Binder mutations against an HTH deoR-type domain-containing protein

The target was an HTH deoR-type domain-containing protein from Eubacteriales.

Target sequence: MSANERRAEIMRIMVARRQENMQVLAAELGVTDRTIRNDILVLTAEYPLETARGNGGGVRIADWYHPHKNIFSQDQISVLEQLMDKADDEQKKVLDQMLREYGSNKYSPAV

Starting minibinder sequence: SNKTPAQLADDEASQADFKLITKLVGKDIDRAINGGQEEIDNLKSLLKRLEQHAAENEEQATDDPMDYTFIAVLFMNIDTIKIVLAMLQ

Structure prediction before any mutation:
Amino acid sequence: MSANERRAEIMRIMVARRQENMQVLAAELGVTDRTIRNDILVLTAEYPLETARGNGGGVRIADWYHPHKNIFSQDQISVLEQLMDKADDEQKKVLDQMLREYGSNKYSPAV
Amino acid sequence: SNKTPAQLADDEASQADFKLITKLVGKDIDRAINGGQEEIDNLKSLLKRLEQHAAENEEQATDDPMDYTFIAVLFMNIDTIKIVLAMLQ
């Protein structure tokens, strides 16, 4: 597995799990703890990967970072927004959740 | 040193990563110099993350001199970002 392939896999893991221990990443990817620490340093220049002091080497991705946003096209977002205007309270909750998970960044939690 | 072939290969990969990290930080600096407040805020966010990672690397450092080489690289990049941010104020 090349370094680029390994770093892409780390990002897939971080997007899915949001937080992980560096030691766990090292074991799953079959590399040393130093290799993972170096990977995280390289990745943090391009992606918002954070570490918590005293967390035993924990890594987390910033809550606002959701690269799977924009699954919906602008036309699909417009339809969902029009439905939001007519929706009852229960329907608004469901529509809001869909827009936050798959829609544009304007529906993401504040950064 | 008494390092195994695997440890020597890991050291070579680490040295390549030192150069790559510095290159990527340089791109973020360039974006802040040539960009607006959003790019400057992104550079400030990178500074905070690098300071946190540097602290974690200090806590996890072993007797291996390569660990301290990476810490020095991190602080070199951190200091460069601080200088650039001061110039952009």
């Amino acid at each position: 597995m090349s370094a680029n392939e390994r770093r892409a896999e780390i990002m897939r893991i971080m997007v899915a799990r949001r937080q992980e221990n560096m030691q766990v990443l090292a074991a799953e990817l079959g590399v040393t703890d130093r290799t993972i620490r170096n990977d995280i340093l390289v990745l943090t220049a391009e992606y918002p990967l954070e570490t918590a002091r005293g967390n035993g080497g924990g890594v987390r991705i910033a809550d606002w970072y959701h690269p799977h946003k924009n699954i919906f096209s602008q036309d699909q977002i417009s339809v969902l927004e029009q439905l939001m205007d007519k929706a009852d309270d229960e329907q608004k909750k469901v529509l809001d959740q869909m827009l936050r998970e798959y829609g544009s960044n304007k529906y993401s939690p504040a950064v | 040193s008494n390092k195994t072939p695997a440890q020597l290969a890991d050291d070579e990969a680490s040295q390549a990563d030192f150069k790559l990290i510095t290159k990527l930080v340089g791109k973020d600096i360039d974006r802040a110099i040539n960009g607006g407040q959003e790019e400057i805020d992104n550079l400030k966010s990178l500074l905070k993350r690098l300071e946190q990672h540097a602290a974690e690397n200090e806590e996890q450092a072993t007797d291996d001199p390569m660990d301290y080489t990476f810490i020095a690289v991190l602080f070199m990049n951190i200091d460069t970002i601080k200088i650039v941010l001061a110039m952009l104020q």

All structures and binding effects described here were predicted by computation, and none was measured.

The first design changed Leu46 to Tyr in the binder's second helix and was computed to be unfavorable. Leu46 had only grazed target Thr44 and Ala45, and with tyrosine the binder could not be placed reliably. The larger ring may have lacked room. The starting sequence remained the baseline.

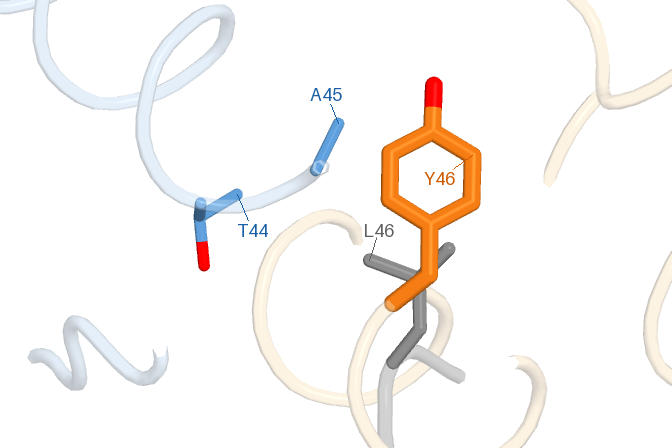
Leu46 to Tyr, overlaid on the baseline pose near target Thr44 and Ala45, with the old side chain gray, the new one orange and target residues blue. In every panel, a dashed line is a polar contact in that particular model; the description keeps to bonds found in a majority of the models.

Glu56 to Leu, also in the second helix, was computed to be favorable. The glutamate had hydrogen-bonded to the backbone of target Gly57, whereas leucine lay against target Met22, Arg37 and Arg53. Methionine and the hydrocarbon stems of arginines can form a greasy surface, which probably suited leucine. This design became the baseline.

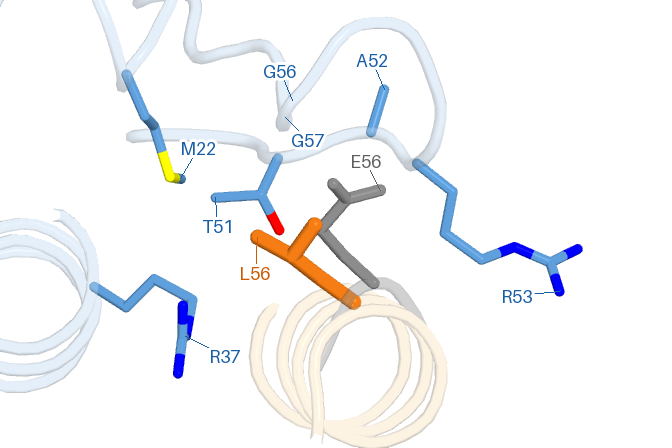
Glu56 to Leu, with target Met22, Arg37, Arg53 and Gly57.

Asp10 to Glu and Ile21 to Phe, both in the binder's first helix, were together computed to be strongly favorable. Asp10 had no consistent partner in the baseline. Glu10, one carbon longer, formed a salt bridge with target Arg34 and hydrogen bonds with target Thr32 and Thr35. Phe21 rested on target Leu41, as isoleucine had. The glutamate's reach is a plausible explanation, though neither mutation was tried alone. Both were carried forward.

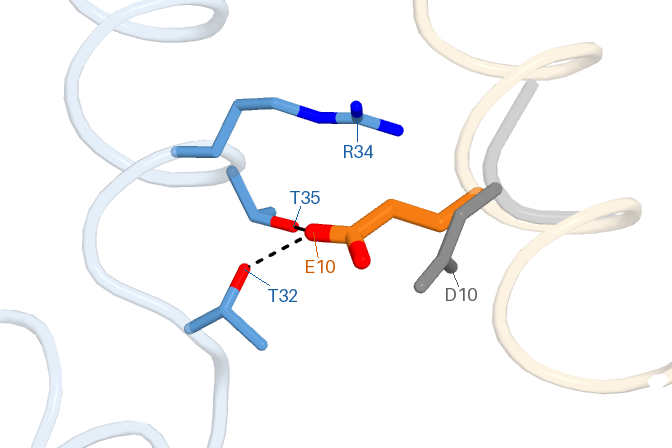
Asp10 to Glu, with target Thr32, Arg34 and Thr35.

Pairing Asp11 to Gln in the first helix with Phe70 to Val in the third was computed to be strongly unfavorable. Asp11 had made a salt bridge with target Arg34, and Phe70 had leaned on target Leu41. No dependable model of the new complex emerged. The lost charge, the smaller hydrophobic side chain or both could have been responsible, and neither mutation was kept.

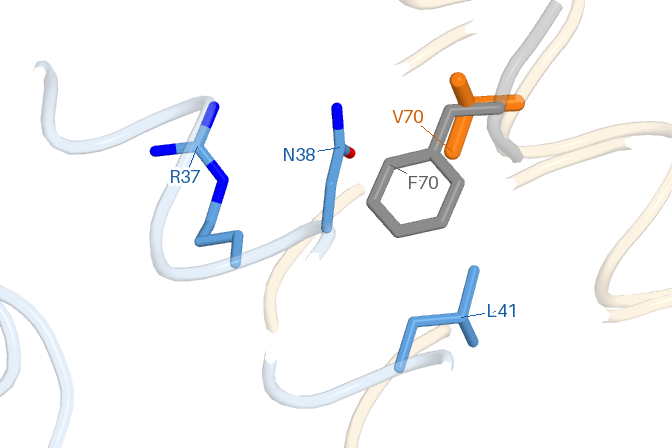
Phe70 to Val, overlaid on the baseline pose near target Arg37, Asn38 and Leu41.

The next design combined Leu24 to His in the first helix with Glu59 to Tyr in the second, and its effect was computed to be strongly unfavorable. Leu24 had covered target Ala45 and Glu46, while Glu59 had lain along target Arg53 and hydrogen-bonded to the backbone of target Gly54. The variant's placement was uncertain. It may have suffered from a more polar residue at binder position 24 or from losing an acid beside an arginine. The baseline stood.

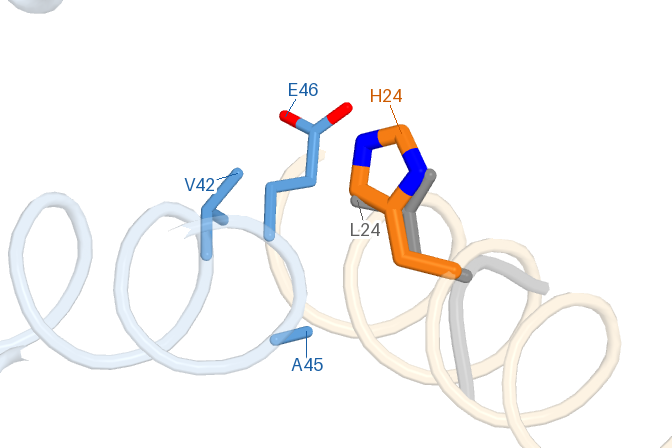
Leu24 to His, with target Val42, Ala45 and Glu46.

Changing Arg49 to Met in the second helix was computed to be about neutral. Arginine had hydrogen-bonded to the side chain and backbone of target Thr44. Methionine gave up those bonds but still touched that threonine and kept the packing along target Pro48, Leu49 and Glu50. New hydrogen bonds from binder Gln52 and His53 may have helped compensate. The baseline retained Arg49.

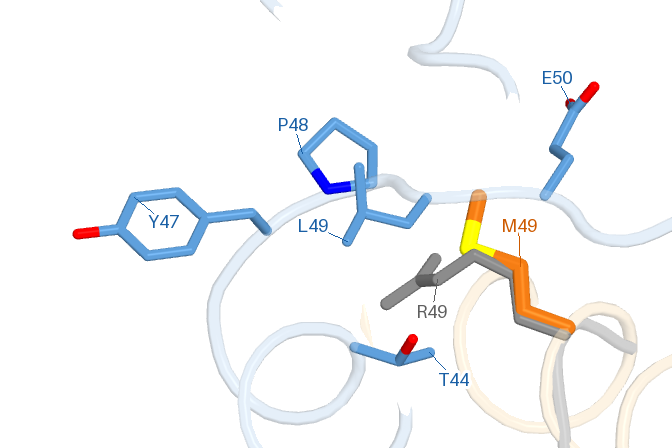
Arg49 to Met, with target Thr44, Pro48, Leu49 and Glu50.

Leu56 to Lys was computed to be strongly unfavorable. In this baseline the binder's leucine sat among target Met22, Thr51 and Arg53, and the lysine variant had no trustworthy docked arrangement. A positive charge probably fitted poorly against a methionine and close to an arginine. Leucine stayed.

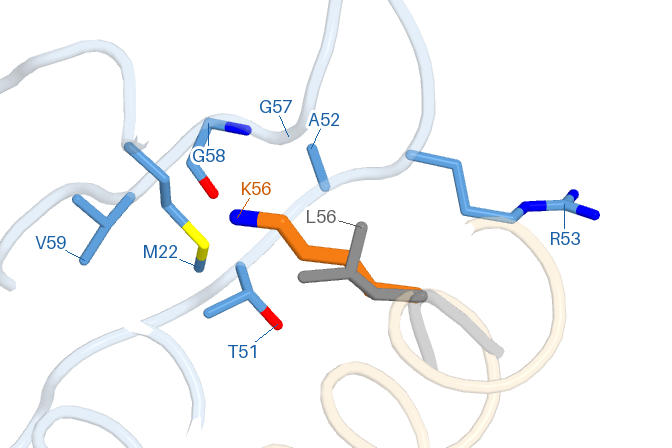
Leu56 to Lys, overlaid on the baseline pose near target Met22, Thr51 and Arg53.

In the third helix, Phe70 to Ile was computed to be strongly favorable. Both side chains touched target Leu41 and no contact changed elsewhere, so the contacts did not explain the gain. The result argued against a need for an aromatic ring here, although it could not settle whether the still smaller valine had harmed the earlier pair. Ile70 joined the baseline.

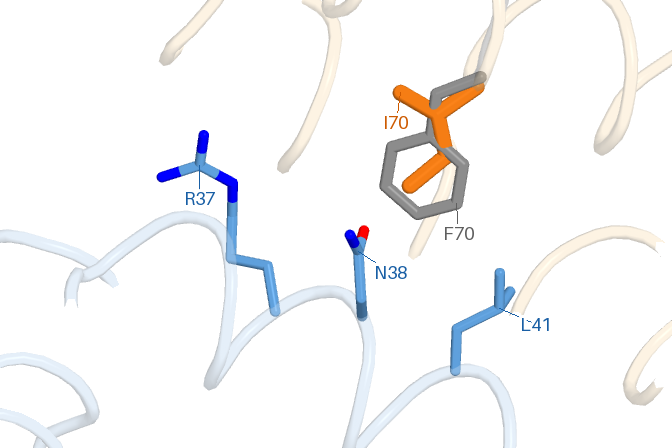
Phe70 to Ile, with target Arg37, Asn38 and Leu41.

A design with Gln60 to Ile in the second helix was computed to be unfavorable. Glutamine had hydrogen-bonded to target Arg37 and to the backbone of target Gly56. Isoleucine still lay against the arginine, but its side chain could form neither bond, which suggested that the polar tip mattered. Gln60 was retained.

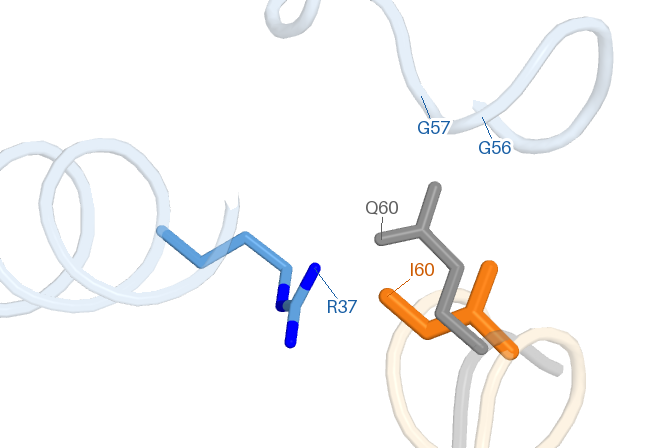
Gln60 to Ile, with target Arg37, Gly56 and Gly57.

Phe21 to Leu in the first helix, together with His53 to Phe in the second, was computed to be strongly unfavorable. Leu21 still reached target Leu41 but lost the ring's contact with target Ala45. Phe53 settled against target Arg37, Ile40, Leu41 and Thr51, without histidine's hydrogen bond to the Arg37 backbone. Reduced coverage by Leu21 or the bulk of Phe53 might have been the cause, but their effects could not be separated. Both were dropped.

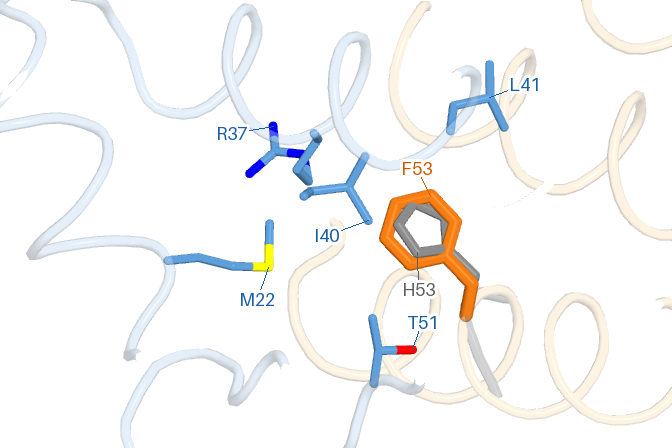
His53 to Phe, with target Arg37, Ile40, Leu41 and Thr51.

Leu56 to Lys was tried again, now on the baseline containing Ile70, and was computed to be strongly unfavorable. Leucine had been nestled against target Met22, Arg37 and Arg53, and lysine once more left the binding mode unresolved. The repeat supported the idea that this arginine-flanked patch disfavored a positive charge. The baseline did not change.

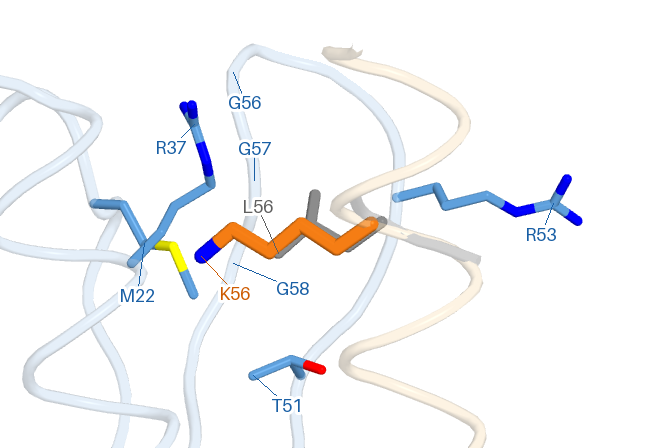
Leu56 to Lys, overlaid on the baseline pose near target Met22, Arg37 and Arg53.

Mutating Glu10 to Trp in the first helix was computed to be strongly unfavorable. Tryptophan found no lasting contact, so the glutamate's bonds to target Thr32, Arg34 and Thr35 disappeared. Binder Asp11 and Ser14 also lost their bonds to that arginine, and a new salt bridge to it from binder Asp67 apparently did not make up the difference. A bulky, uncharged ring seemed a poor match for this polar site, and Glu10 stayed.

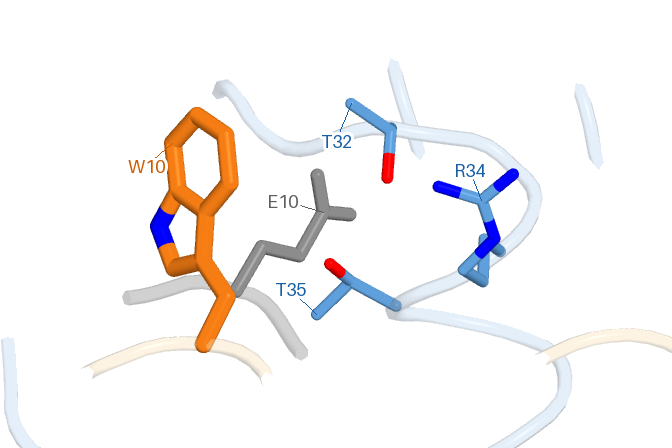
Glu10 to Trp, with target Thr32, Arg34 and Thr35.

Two first-helix mutations, Asp17 to Thr and Leu24 to Val, were jointly computed to be unfavorable. Thr17 preserved the packing against target Asn38 and Val42 but lost the salt bridge with target Arg7. Val24 touched target Ala45 and Glu46, as leucine had. Losing the bridge may have outweighed any relief from removing an acid near target Asp39, though the shorter valine could also have contributed. Neither was adopted.

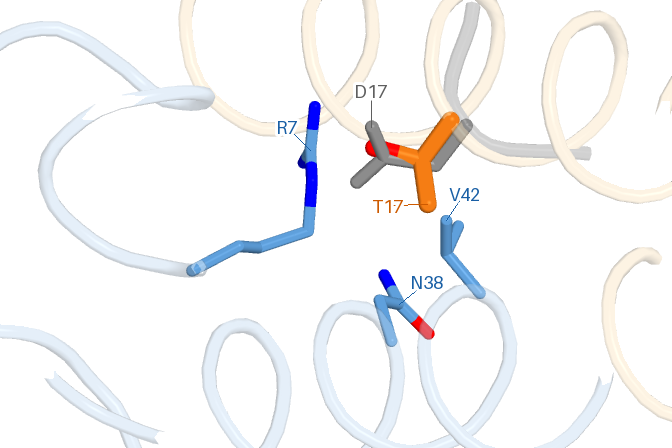
Asp17 to Thr, with target Arg7, Asn38 and Val42.

The combination of Phe18 to Thr in the first helix and Leu74 to Ile in the third was computed to be favorable. Both original residues had touched target Leu41. Ile74 continued to do so, Thr18 made no persistent contact, and binder Ile70 switched from target Leu41 to Arg34. Crowding around that leucine may have eased, but the contacts gave no clear reason and neither mutation could be credited alone. Both entered the baseline.

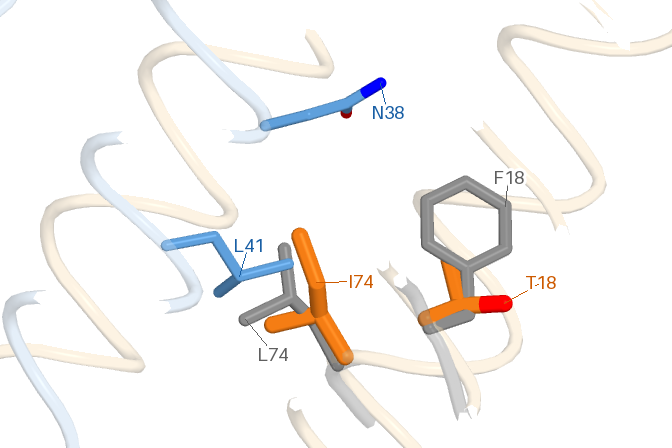
Leu74 to Ile and Phe18 to Thr, with target Asn38 and Leu41.

In the second helix, His53 to Leu was computed to be roughly neutral. Histidine had hydrogen-bonded to target Thr51 and the backbone of target Arg37, while lying against target Ile40 and Leu41. Leucine lost the bonds, kept that hydrophobic packing and also touched the threonine. A new bond from binder Gln52 to the backbone of target Thr51 may have offset the loss. His53 remained.

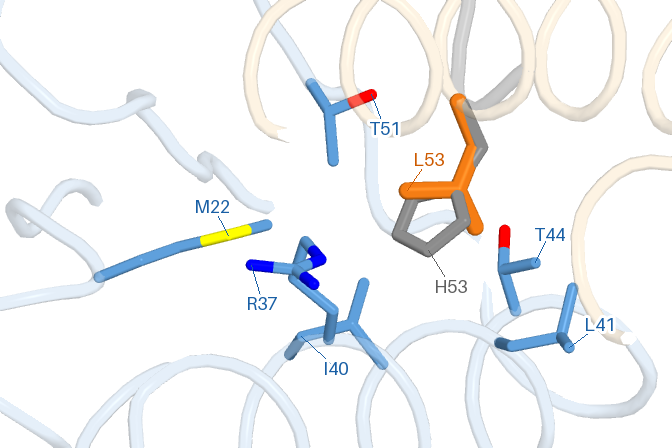
His53 to Leu, with target Arg37, Ile40, Leu41 and Thr51.

His53 to Ile was computed to make little difference. Isoleucine also fitted against target Ile40, Leu41 and Thr51, and its backbone kept a hydrogen bond to the threonine. Binder Gln52 gained the same bond as before. These two designs suggested that aliphatic packing could stand in for the histidine's polar contacts without improving on them. The baseline was left as it was.

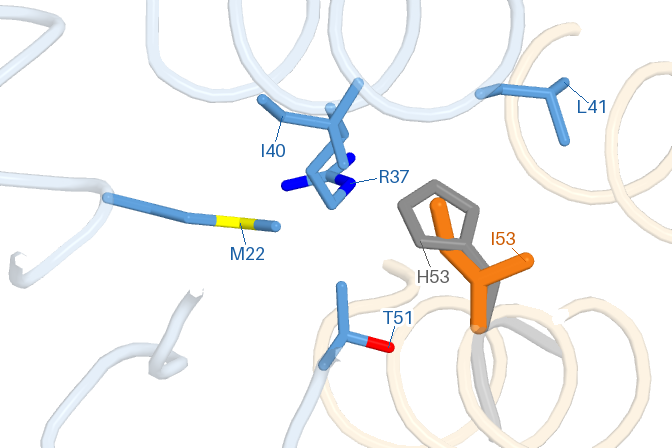
His53 to Ile, with target Arg37, Ile40, Leu41 and Thr51.

A design carrying Asp28 to Tyr in the first helix and Leu56 to Asp in the second was computed to be strongly unfavorable. Asp28 had only brushed target Ala45, whereas Tyr28 pressed against it and hydrogen-bonded to its backbone. Asp56, however, scarcely reached the surface that leucine had covered on target Met22, Arg37, Thr51 and Arg53. Lost packing would fit the results for other charged residues at binder position 56, although the tyrosine's effect was not isolated. Neither mutation was kept.

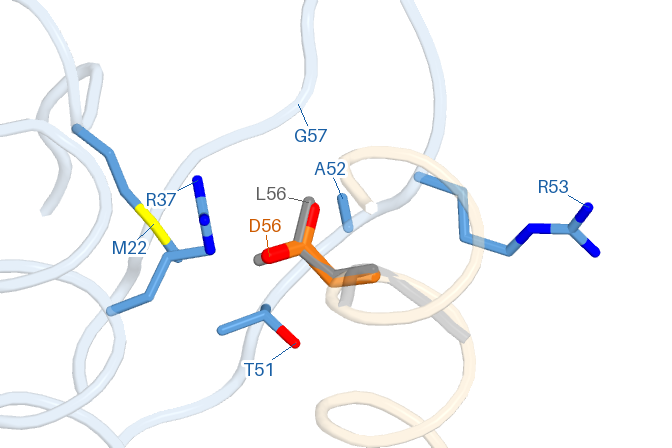
Leu56 to Asp, with target Met22, Arg37, Thr51 and Arg53.

The best design overall carried Asp10 to Glu, Phe18 to Thr, Ile21 to Phe, Glu56 to Leu, Phe70 to Ile and Leu74 to Ile. It was computed to be strongly favorable relative to the start, with a confidently predicted interface.

Final sequence: SNKTPAQLAEDEASQADTKLFTKLVGKDIDRAINGGQEEIDNLKSLLKRLEQHAALNEEQATDDPMDYTIIAVIFMNIDTIKIVLAMLQ

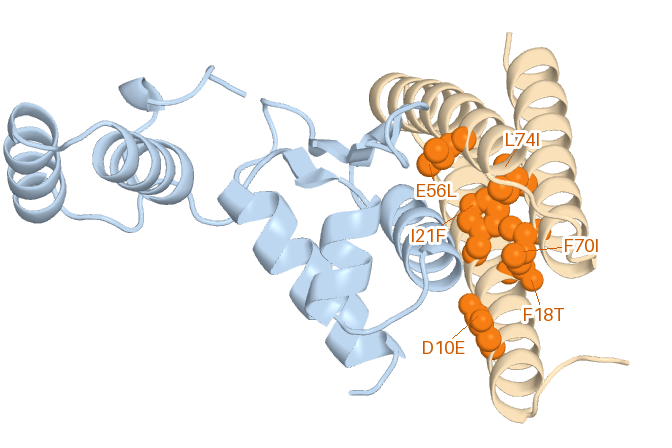
The whole final complex, with the target pale blue, the binder pale orange and the side chains that differ from the start as orange spheres.

Against this target, the predictions favored hydrophobic packing bordered by well-placed polar groups. Binder position 56 did best with leucine against target Met22, Arg37 and Arg53. Around target Leu41, the preferred binder set was Phe21, Ile70 and Ile74 with a small Thr18, although only Ile70 was shown to help on its own. Binder position 53 accepted histidine, leucine or isoleucine, and position 49 accepted arginine or methionine.

Among polar residues, the predictions favored binder Glu10 facing target Thr32, Arg34 and Thr35, and binder Gln60 bonding to target Arg37 and Gly56. Paired mutations gave less direct support for keeping binder Asp11, Asp17 and Glu59 near target arginines, and binder Leu24 over target Ala45. The clearest things to avoid in the binder were a charge at position 56, a bulky aromatic residue at 10 or 46, and a side chain unable to hydrogen-bond at 60.